# Substitutions in a minibinder against a peptidoglycan-binding protein

The target is a peptidoglycan-binding protein from Actinomycetes, or possibly one domain of it. Its site consists mostly of strands and loops, mixing charged and hydrophobic side chains.

Target sequence: MAATPAHAAYGPCNTTVHRTDGLAVDNYYVVPARTGNGLSCYMQYQTGSENAVEALQKAILRCYGETYAAQRIRDTGGADGSYGNGTVEAVRWLQANRLGVSADGVYGPATRQAMRWPDYWRDPRNGDIEFISCYNPPF

Starting 66-residue minibinder: QPPATPEEAAEAYRRIADEARAILERLGYGQGLVSPEERARELDSRARHYAKHLLRRNPRFAPYFQ

Backbone model:
């Protein structure tokens, strides 16, 4: 297991945050994060908290569902919160074939910024959650 | 207050979507995407969803936006 200089500047993702979309308080993204360090965190083989890994897996399944990457996640247990070989393969494939970033199978800030993420809307009247679409927000 | 006409609803939707698109551009939406065409589609899509949800909350317009 090896860390790059970029990973040396931040630790593993250990939580998620809800980031509002800049237009409305009821729209949000669920994004892997590190307590006290915002969105600057990484995940790789067997690294990352269950909820952070699950958020990434759900984003891949929802926003890249037609791809080989999503199929690798489905074939290895779905969004199970474990950064196993299926998730490594999925991230590497997306990096190489959709994201235009280094294809090392490691989730980090460059991969986050290149990805689309699910935008959700919470109805303030009844608390229902609606999936809106997948967008590339500026974080 | 009387219900909106279909023409009023369409104009409100277009105006709000245009304003939202300008805001999304300033916020930097889509800057991580490789394709300018993909970026344009995303800005349009997000702006339209914002306009729909805003008008859904207004009783004059809600019947037109589900």
């Amino acid at each position: 297991m090896a860390a790059t200089p970029a990973h040396a500047a931040y630790g593993p993702c250990n939580t998620t945050v809800h980031r509002t979309d800049g237009l409305a308080v009821d729209n949000y993204y669920v994004v892997p994060a590190r307590t006290g360090n915002g969105l600057s965190c990484y995940m790789q083989y067997q690294t990352g908290s269950e909820n952070a890994v699950e958020a990434l897996q759900k984003a891949i399944l929802r926003c890249y569902g037609e791809t080989y990457a999503a199929q690798r996640i489905r074939d290895t247990g779905g969004a199970d919160g474990s950064y196993g070989n299926g998730t490594v393969e999925a991230v590497r494939w997306l990096q190489a074939n959709r994201l235009g970033v280094s294809a090392d199978g490691v989730y980090g800030p460059a991969t986050r910024q290149a990805m689309r993420w699910p935008d959700y809307w919470r109805d303030p009247r009844n608390g229902d959650i609606e999936f809106i679409s997948c967008y590339n927000p500026p974080f | 207050q009387p219900p909106a006409t279909p023409e009023e609803a369409a104009e409100a939707y277009r105006r709000i979507a245009d304003e939202a698109r300008a805001i999304l551009e300033r916020l930097g939406y889509g800057q991580g995407l490789v394709s300018p065409e993909e970026r344009a589609r995303e800005l349009d899509s997000r702006a339209r969803h914002y306009a729909k949800h805003l008008l859904r909350r207004n009783p004059r317009f809600a019947p037109y936006f589900q």

The binder meets this site with two helices and their connecting loop. Every structure and every effect on binding described here comes from computation, not experiment. Each mutant is made from the current lead, the best design so far, and compared with it.

## Leu27 to Lys

Binder Leu27, in the first helix, rests against target Gly22. With lysine there, the mutant comes out behind in the prediction. Lysine still reaches Gly22, but binder His49 loses its hydrogen bond to target Tyr135, so the cost may be indirect.

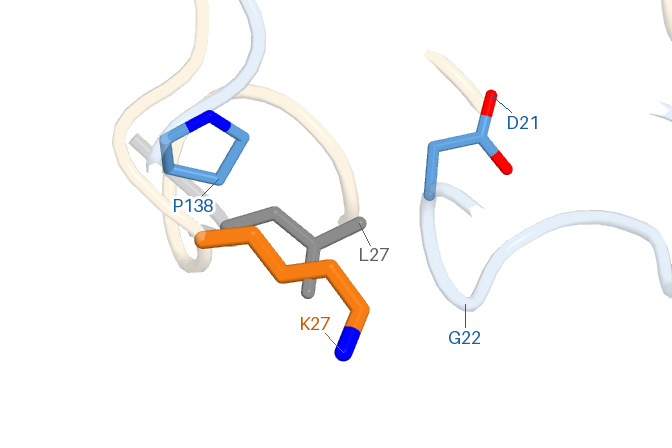
Leu27 to Lys, with the old side chain gray, the new one orange, and target Asp21, Gly22 and Pro138 blue. Each close-up shows one of several predicted models, with close polar atoms joined by dashes; the text counts only contacts that most of the models share.

## Leu27 to Glu

Glutamate replaces the same leucine beside target Gly22. The prediction puts this mutant behind. Glutamate leaves Gly22 and only grazes target Pro138, suggesting that a charged group is a poor substitute for leucine's packing.

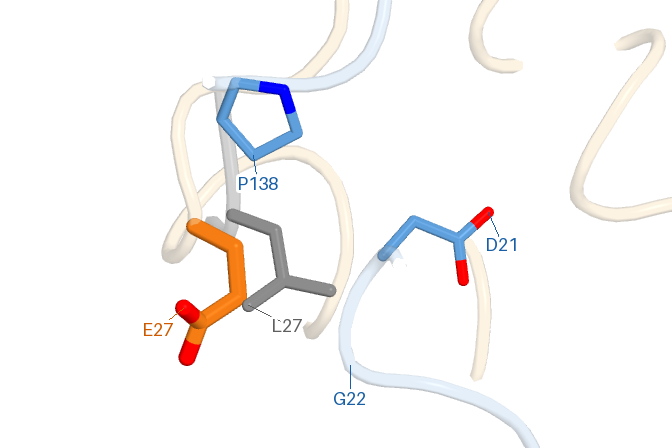
Leu27 to Glu, with target Asp21, Gly22 and Pro138.

## Glu38 to Arg

Binder Glu38, in the second helix, forms a salt bridge with target Arg116. Substituting arginine leaves the design far behind. Two positive charges now sit together, so repulsion probably replaces attraction.

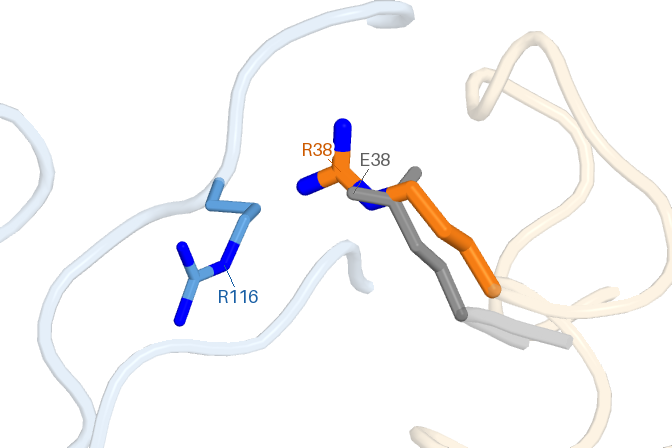
Glu38 to Arg, with target Arg116.

## Tyr29 to Asn

In the binder's loop, Tyr29 lies against target Asp21, Tyr135, Pro137 and Pro138, and hydrogen-bonds to the Asp21 backbone and the target's own Tyr29. An asparagine mutant comes out behind. It hydrogen-bonds to target Asn136, and the loop gains backbone bonds, but these apparently cannot repay the lost packing.

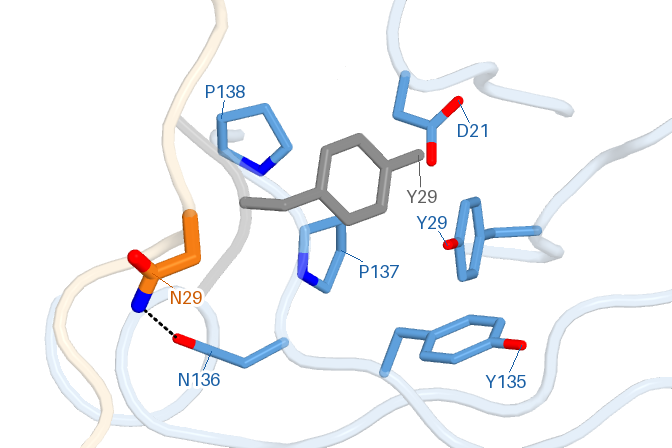
Tyr29 to Asn, with target Asp21, Tyr29 and Tyr135 through Pro138.

## Tyr29 to Arg

Arginine takes the tyrosine's place between target Asp21 and the prolines. This mutant trails the current lead. The binder shifts, arginine meets target Gln113 and Pro138, and binder Gly30 and Gly32 lose their bonds to target Asn136. A long, charged residue seems to unseat the loop.

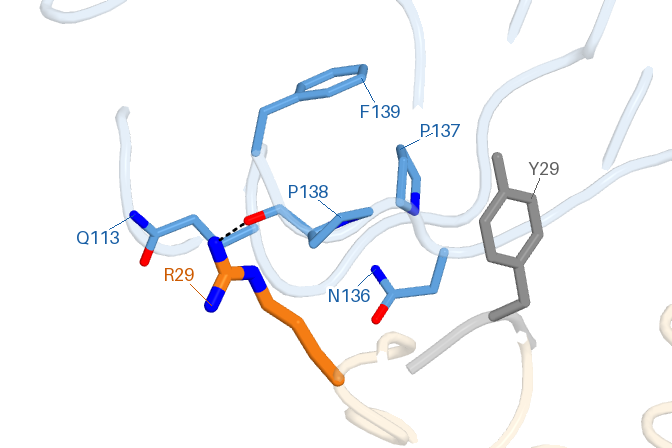
Tyr29 to Arg, with the old binder overlaid on the new pose near target Gln113, Asn136 and Pro138.

## His53 to Leu

Binder His53, on the second helix, touches target Trp121 and Ile132. Changing it to leucine leaves the prediction about level, and histidine stays. Leucine keeps only the Trp121 contact, which may be enough here.

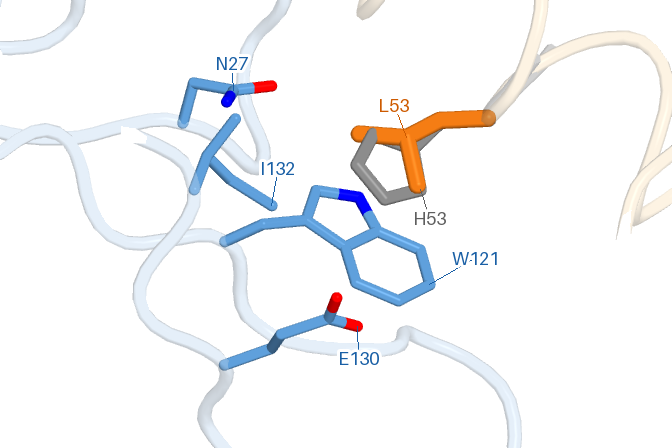
His53 to Leu, with target Trp121 and Ile132.

## Tyr50 to His

Binder Tyr50, also on the second helix, covers target Leu23 and Ala24. The histidine mutant comes out ahead in the prediction and becomes the current lead. Histidine retains Leu23, which binder Arg46 now touches too, perhaps because the smaller ring makes room.

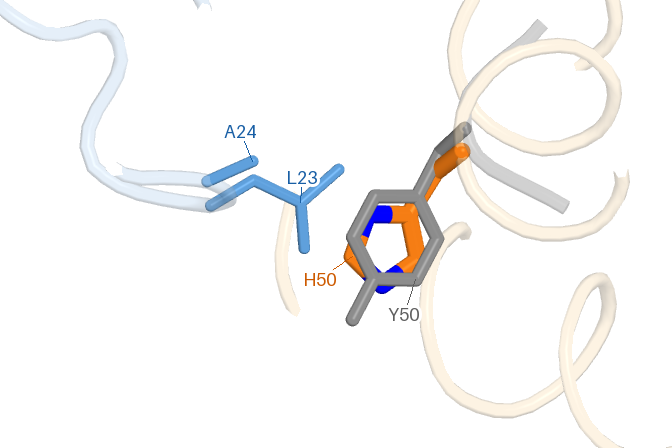
Tyr50 to His, with target Leu23 and Ala24.

## Leu27 to Lys, alongside His50

Lysine again replaces binder Leu27 against target Gly22. The mutant falls behind. Gly22 remains in contact, but binder Tyr29 loses its bond to target Asp21 and binder Arg46 leaves target Leu23, suggesting that lysine disturbs the surrounding fit.

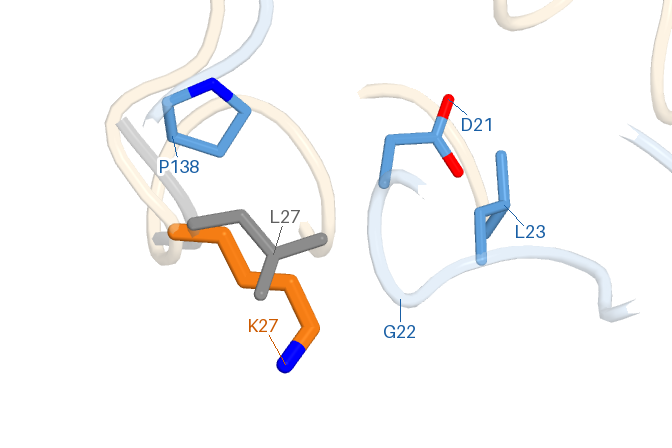
Leu27 to Lys, with target Asp21, Gly22 and Leu23.

## Glu42 to Leu

From the second helix, binder Glu42 pairs with target Arg116, touches Tyr135 and Asn136, and hydrogen-bonds to the Asn136 backbone. Leucine here comes out far behind, and the binder cannot be placed reliably. Losing the acid's polar interactions is a likely cause.

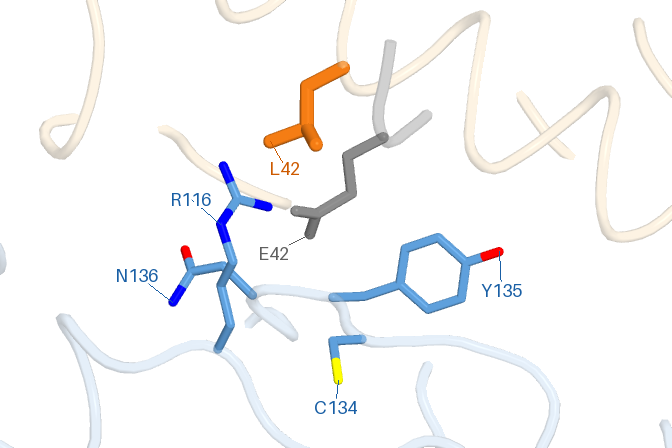
Glu42 to Leu, with target Arg116, Tyr135 and Asn136.

## Ala20 to Phe

Binder Ala20, in the first helix, sits against target Leu23. Phenylalanine puts the design behind in the prediction. The ring finds no lasting partner, and binder Leu27 leaves target Gly22, so it is probably too bulky.

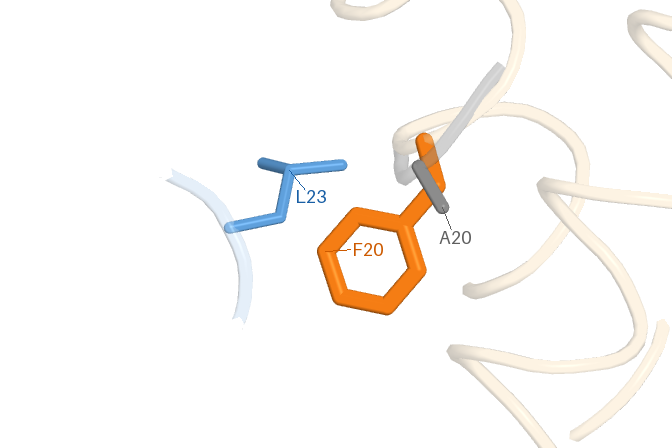
Ala20 to Phe, with target Leu23.

## Tyr64 to His

Binder Tyr64, near the chain's end, has no consistent contact with the target. The histidine mutant roughly ties with the current lead and is not kept. Histidine finds no partner either, which presumably explains the tie.

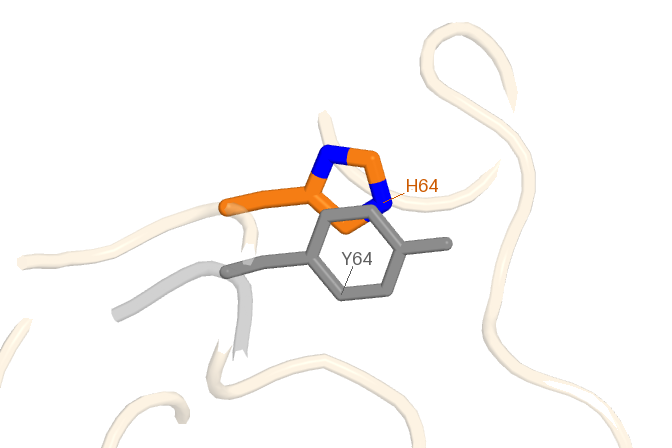
Tyr64 to His, with no target residue near enough to draw.

## Tyr29 to Lys, Gly30 to His and Val34 to Asp

Three binder loop residues change together. Tyr29, against target Asp21 and the prolines, becomes lysine; Gly30, backbone-bonded to target Asn136, becomes histidine; and Val34, skimming target Arg98 and Leu99, becomes aspartate. The mutant lands far behind, without a dependable binding geometry. Lost packing or lost glycine flexibility could contribute, but no single substitution can be blamed.

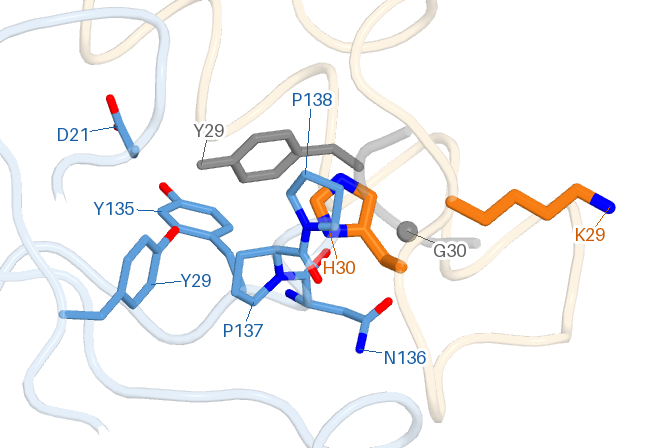
Tyr29 to Lys and Gly30 to His, overlaid on the earlier pose near target Asp21 and Asn136 through Pro138.

## Leu27 to Ile, Tyr29 to Val and Ser45 to Tyr

Isoleucine replaces binder Leu27 at target Gly22, valine replaces binder Tyr29 at Asp21 and the prolines, and tyrosine replaces second-helix Ser45, which hydrogen-bonds to target Tyr135. Together they come out behind. Isoleucine moves to Asp21, valine makes only glancing contacts, and the new tyrosine touches Tyr135 without the bond. Reduced loop packing is one plausible contributor.

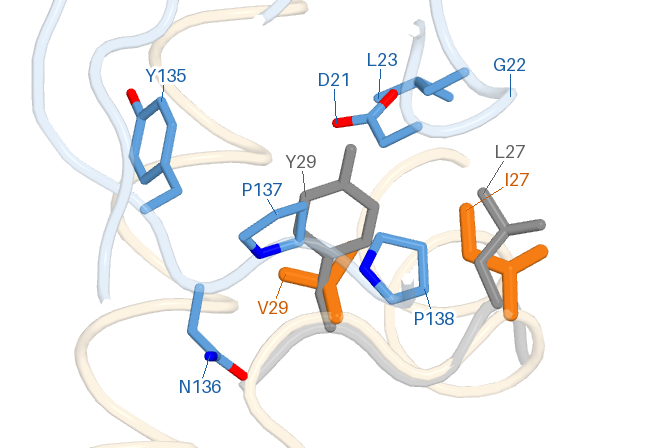
Leu27 to Ile and Tyr29 to Val, with target Asp21, Gly22 and Pro138.

## Leu27 to Phe

Binder Leu27, beside target Gly22, becomes phenylalanine. The prediction places this mutant far behind. The ring still touches Gly22, while binder Tyr29 loses its bond to target Asp21. These modest changes do not explain so large a drop, though hydrophobicity alone is evidently insufficient.

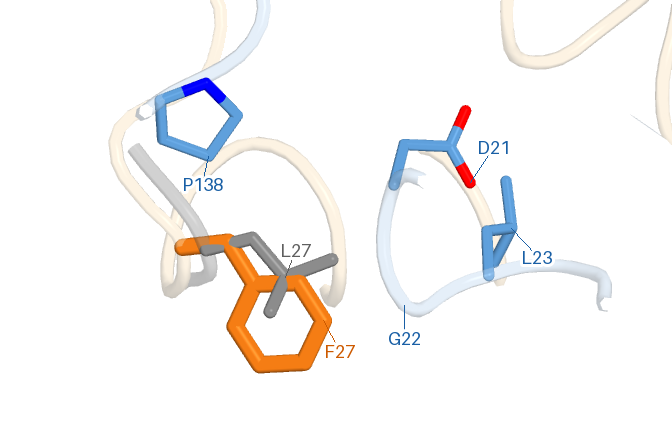
Leu27 to Phe, with target Asp21, Gly22 and Leu23.

## Leu33 to Asp

Leu33 in the binder's loop leans on target Arg116 and Asn136. With aspartate, the design comes out far behind. The acid meets target Leu99 instead of pairing with Arg116, and binder Glu42 loses hold of Asn136. Nonpolar bulk probably helps seat this loop.

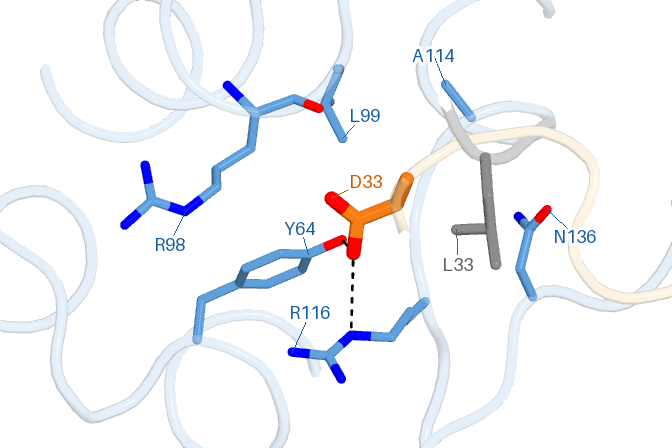
Leu33 to Asp, with target Leu99, Arg116 and Asn136.

## Leu33 to Phe

Phenylalanine replaces the same leucine against target Arg116 and Asn136. The prediction is essentially unchanged, so leucine remains. The ring preserves both contacts, consistent with a need for a sizeable hydrophobic group.

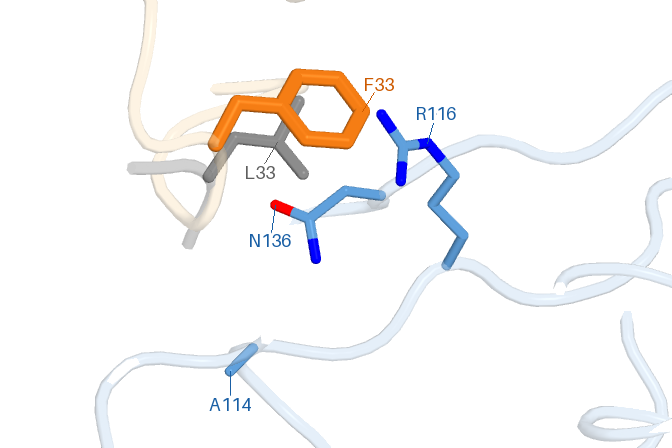
Leu33 to Phe, with target Ala114, Arg116 and Asn136.

## Glu42 to Asp, Ser45 to Arg and Arg57 to Met

Along the binder's second helix, Glu42, paired with target Arg116, becomes aspartate; Ser45, bonded to target Tyr135, becomes arginine; and Arg57, brushing target Asp26 and Pro124, becomes methionine. This mutant comes out ahead, and all three substitutions join the current lead.

Aspartate keeps the salt bridge. Arginine lies on Tyr135 and hydrogen-bonds to target Ser133 and the Cys134 backbone, despite the like charge of nearby Arg116. Methionine settles against target Trp121, Pro124 and Arg125. The added bonds and packing may both help, but their contributions cannot be separated.

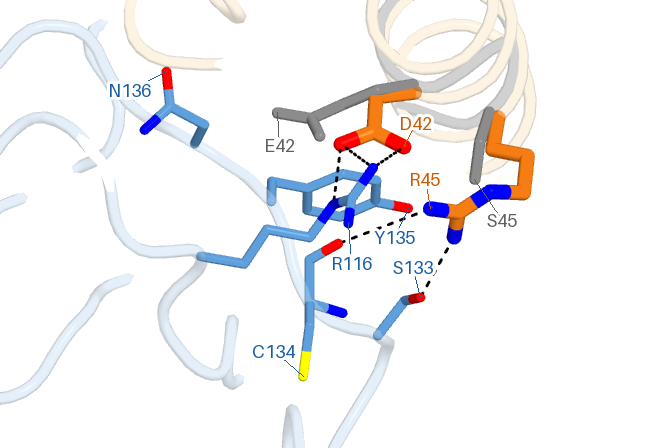
Glu42 to Asp and Ser45 to Arg, with target Arg116 and Ser133 through Asn136.

## Asp42 to Leu

Binder Asp42 pairs with target Arg116 and touches Tyr135. Leucine drops the design far behind, with no trustworthy placement on the target. Both acids support a modelled complex and leucine twice does not, which points to the negative charge.

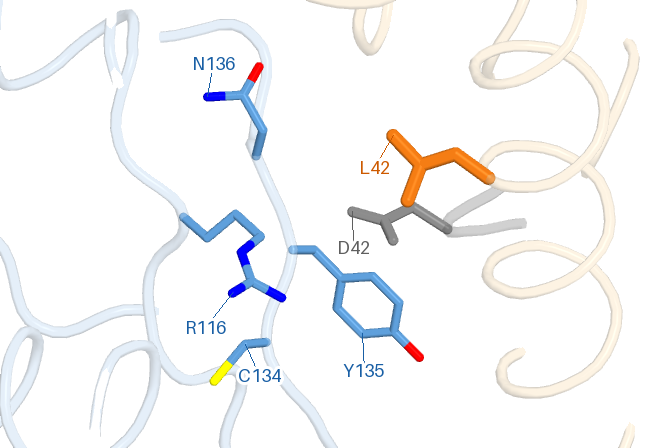
Asp42 to Leu, with target Arg116, Tyr135 and Asn136.

## Tyr29 to Met

Methionine replaces binder Tyr29, which contacts target Asp21, Tyr135 and both prolines and hydrogen-bonds to target Asp21 and Tyr29. The mutant comes out ahead in the prediction and becomes the current lead. Methionine fits against Asp21, Tyr135 and Pro137 without those bonds, while binder Asp42 gains one to the target Asn136 backbone. Flexible, nonpolar packing seems to matter more here than tyrosine's hydroxyl.

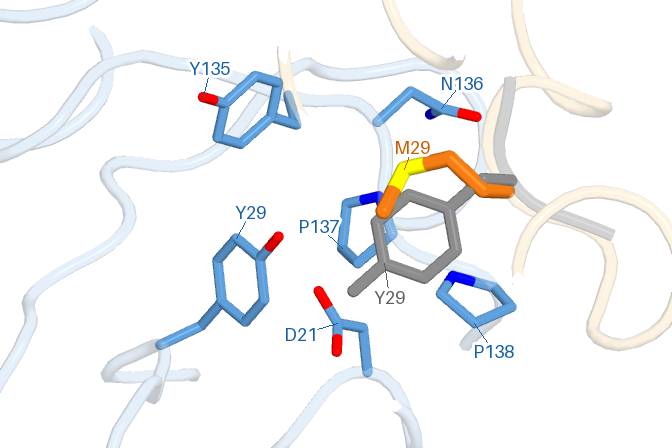
Tyr29 to Met, with target Asp21, Tyr135 and Pro137.

## What this target wants from a binder

The best design carries Tyr29 to Met, Glu42 to Asp, Ser45 to Arg, Tyr50 to His and Arg57 to Met. It comes out far ahead of the start, with a confidently predicted interface.

Final sequence: QPPATPEEAAEAYRRIADEARAILERLGMGQGLVSPEERARDLDRRARHHAKHLLRMNPRFAPYFQ

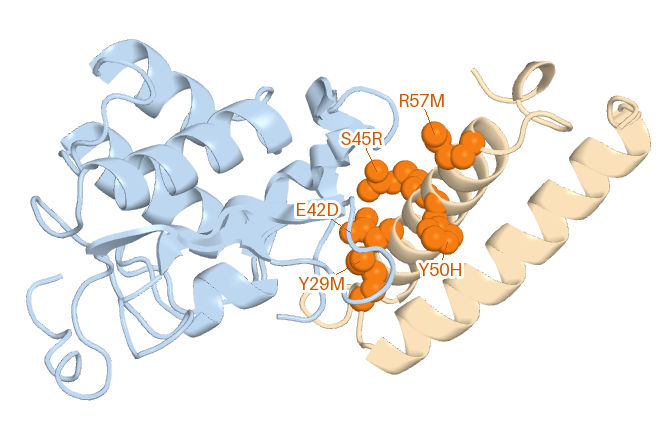
The final complex, with the target pale blue, the binder pale orange and the changed side chains as orange spheres.

The predictions favor acids at binder positions 38 and 42, facing target Arg116. In the loop, they favor a long nonpolar residue at 29 and leucine or phenylalanine at 33, with the backbone between them bonding to target Asn136. Around target Gly22 and Leu23, size and shape appear to count: small alanine at 20, leucine at 27 and histidine over tyrosine at 50. Binder Arg45 and Met57 are supported only as a set with Asp42, while 53 tolerates leucine and 64 tolerates histidine.

The predictions argue against reversing the charge at 38, removing it at 42, placing large rings at 20 or 27, shortening 29 to a polar residue, or introducing charge at 27, 29 or 33.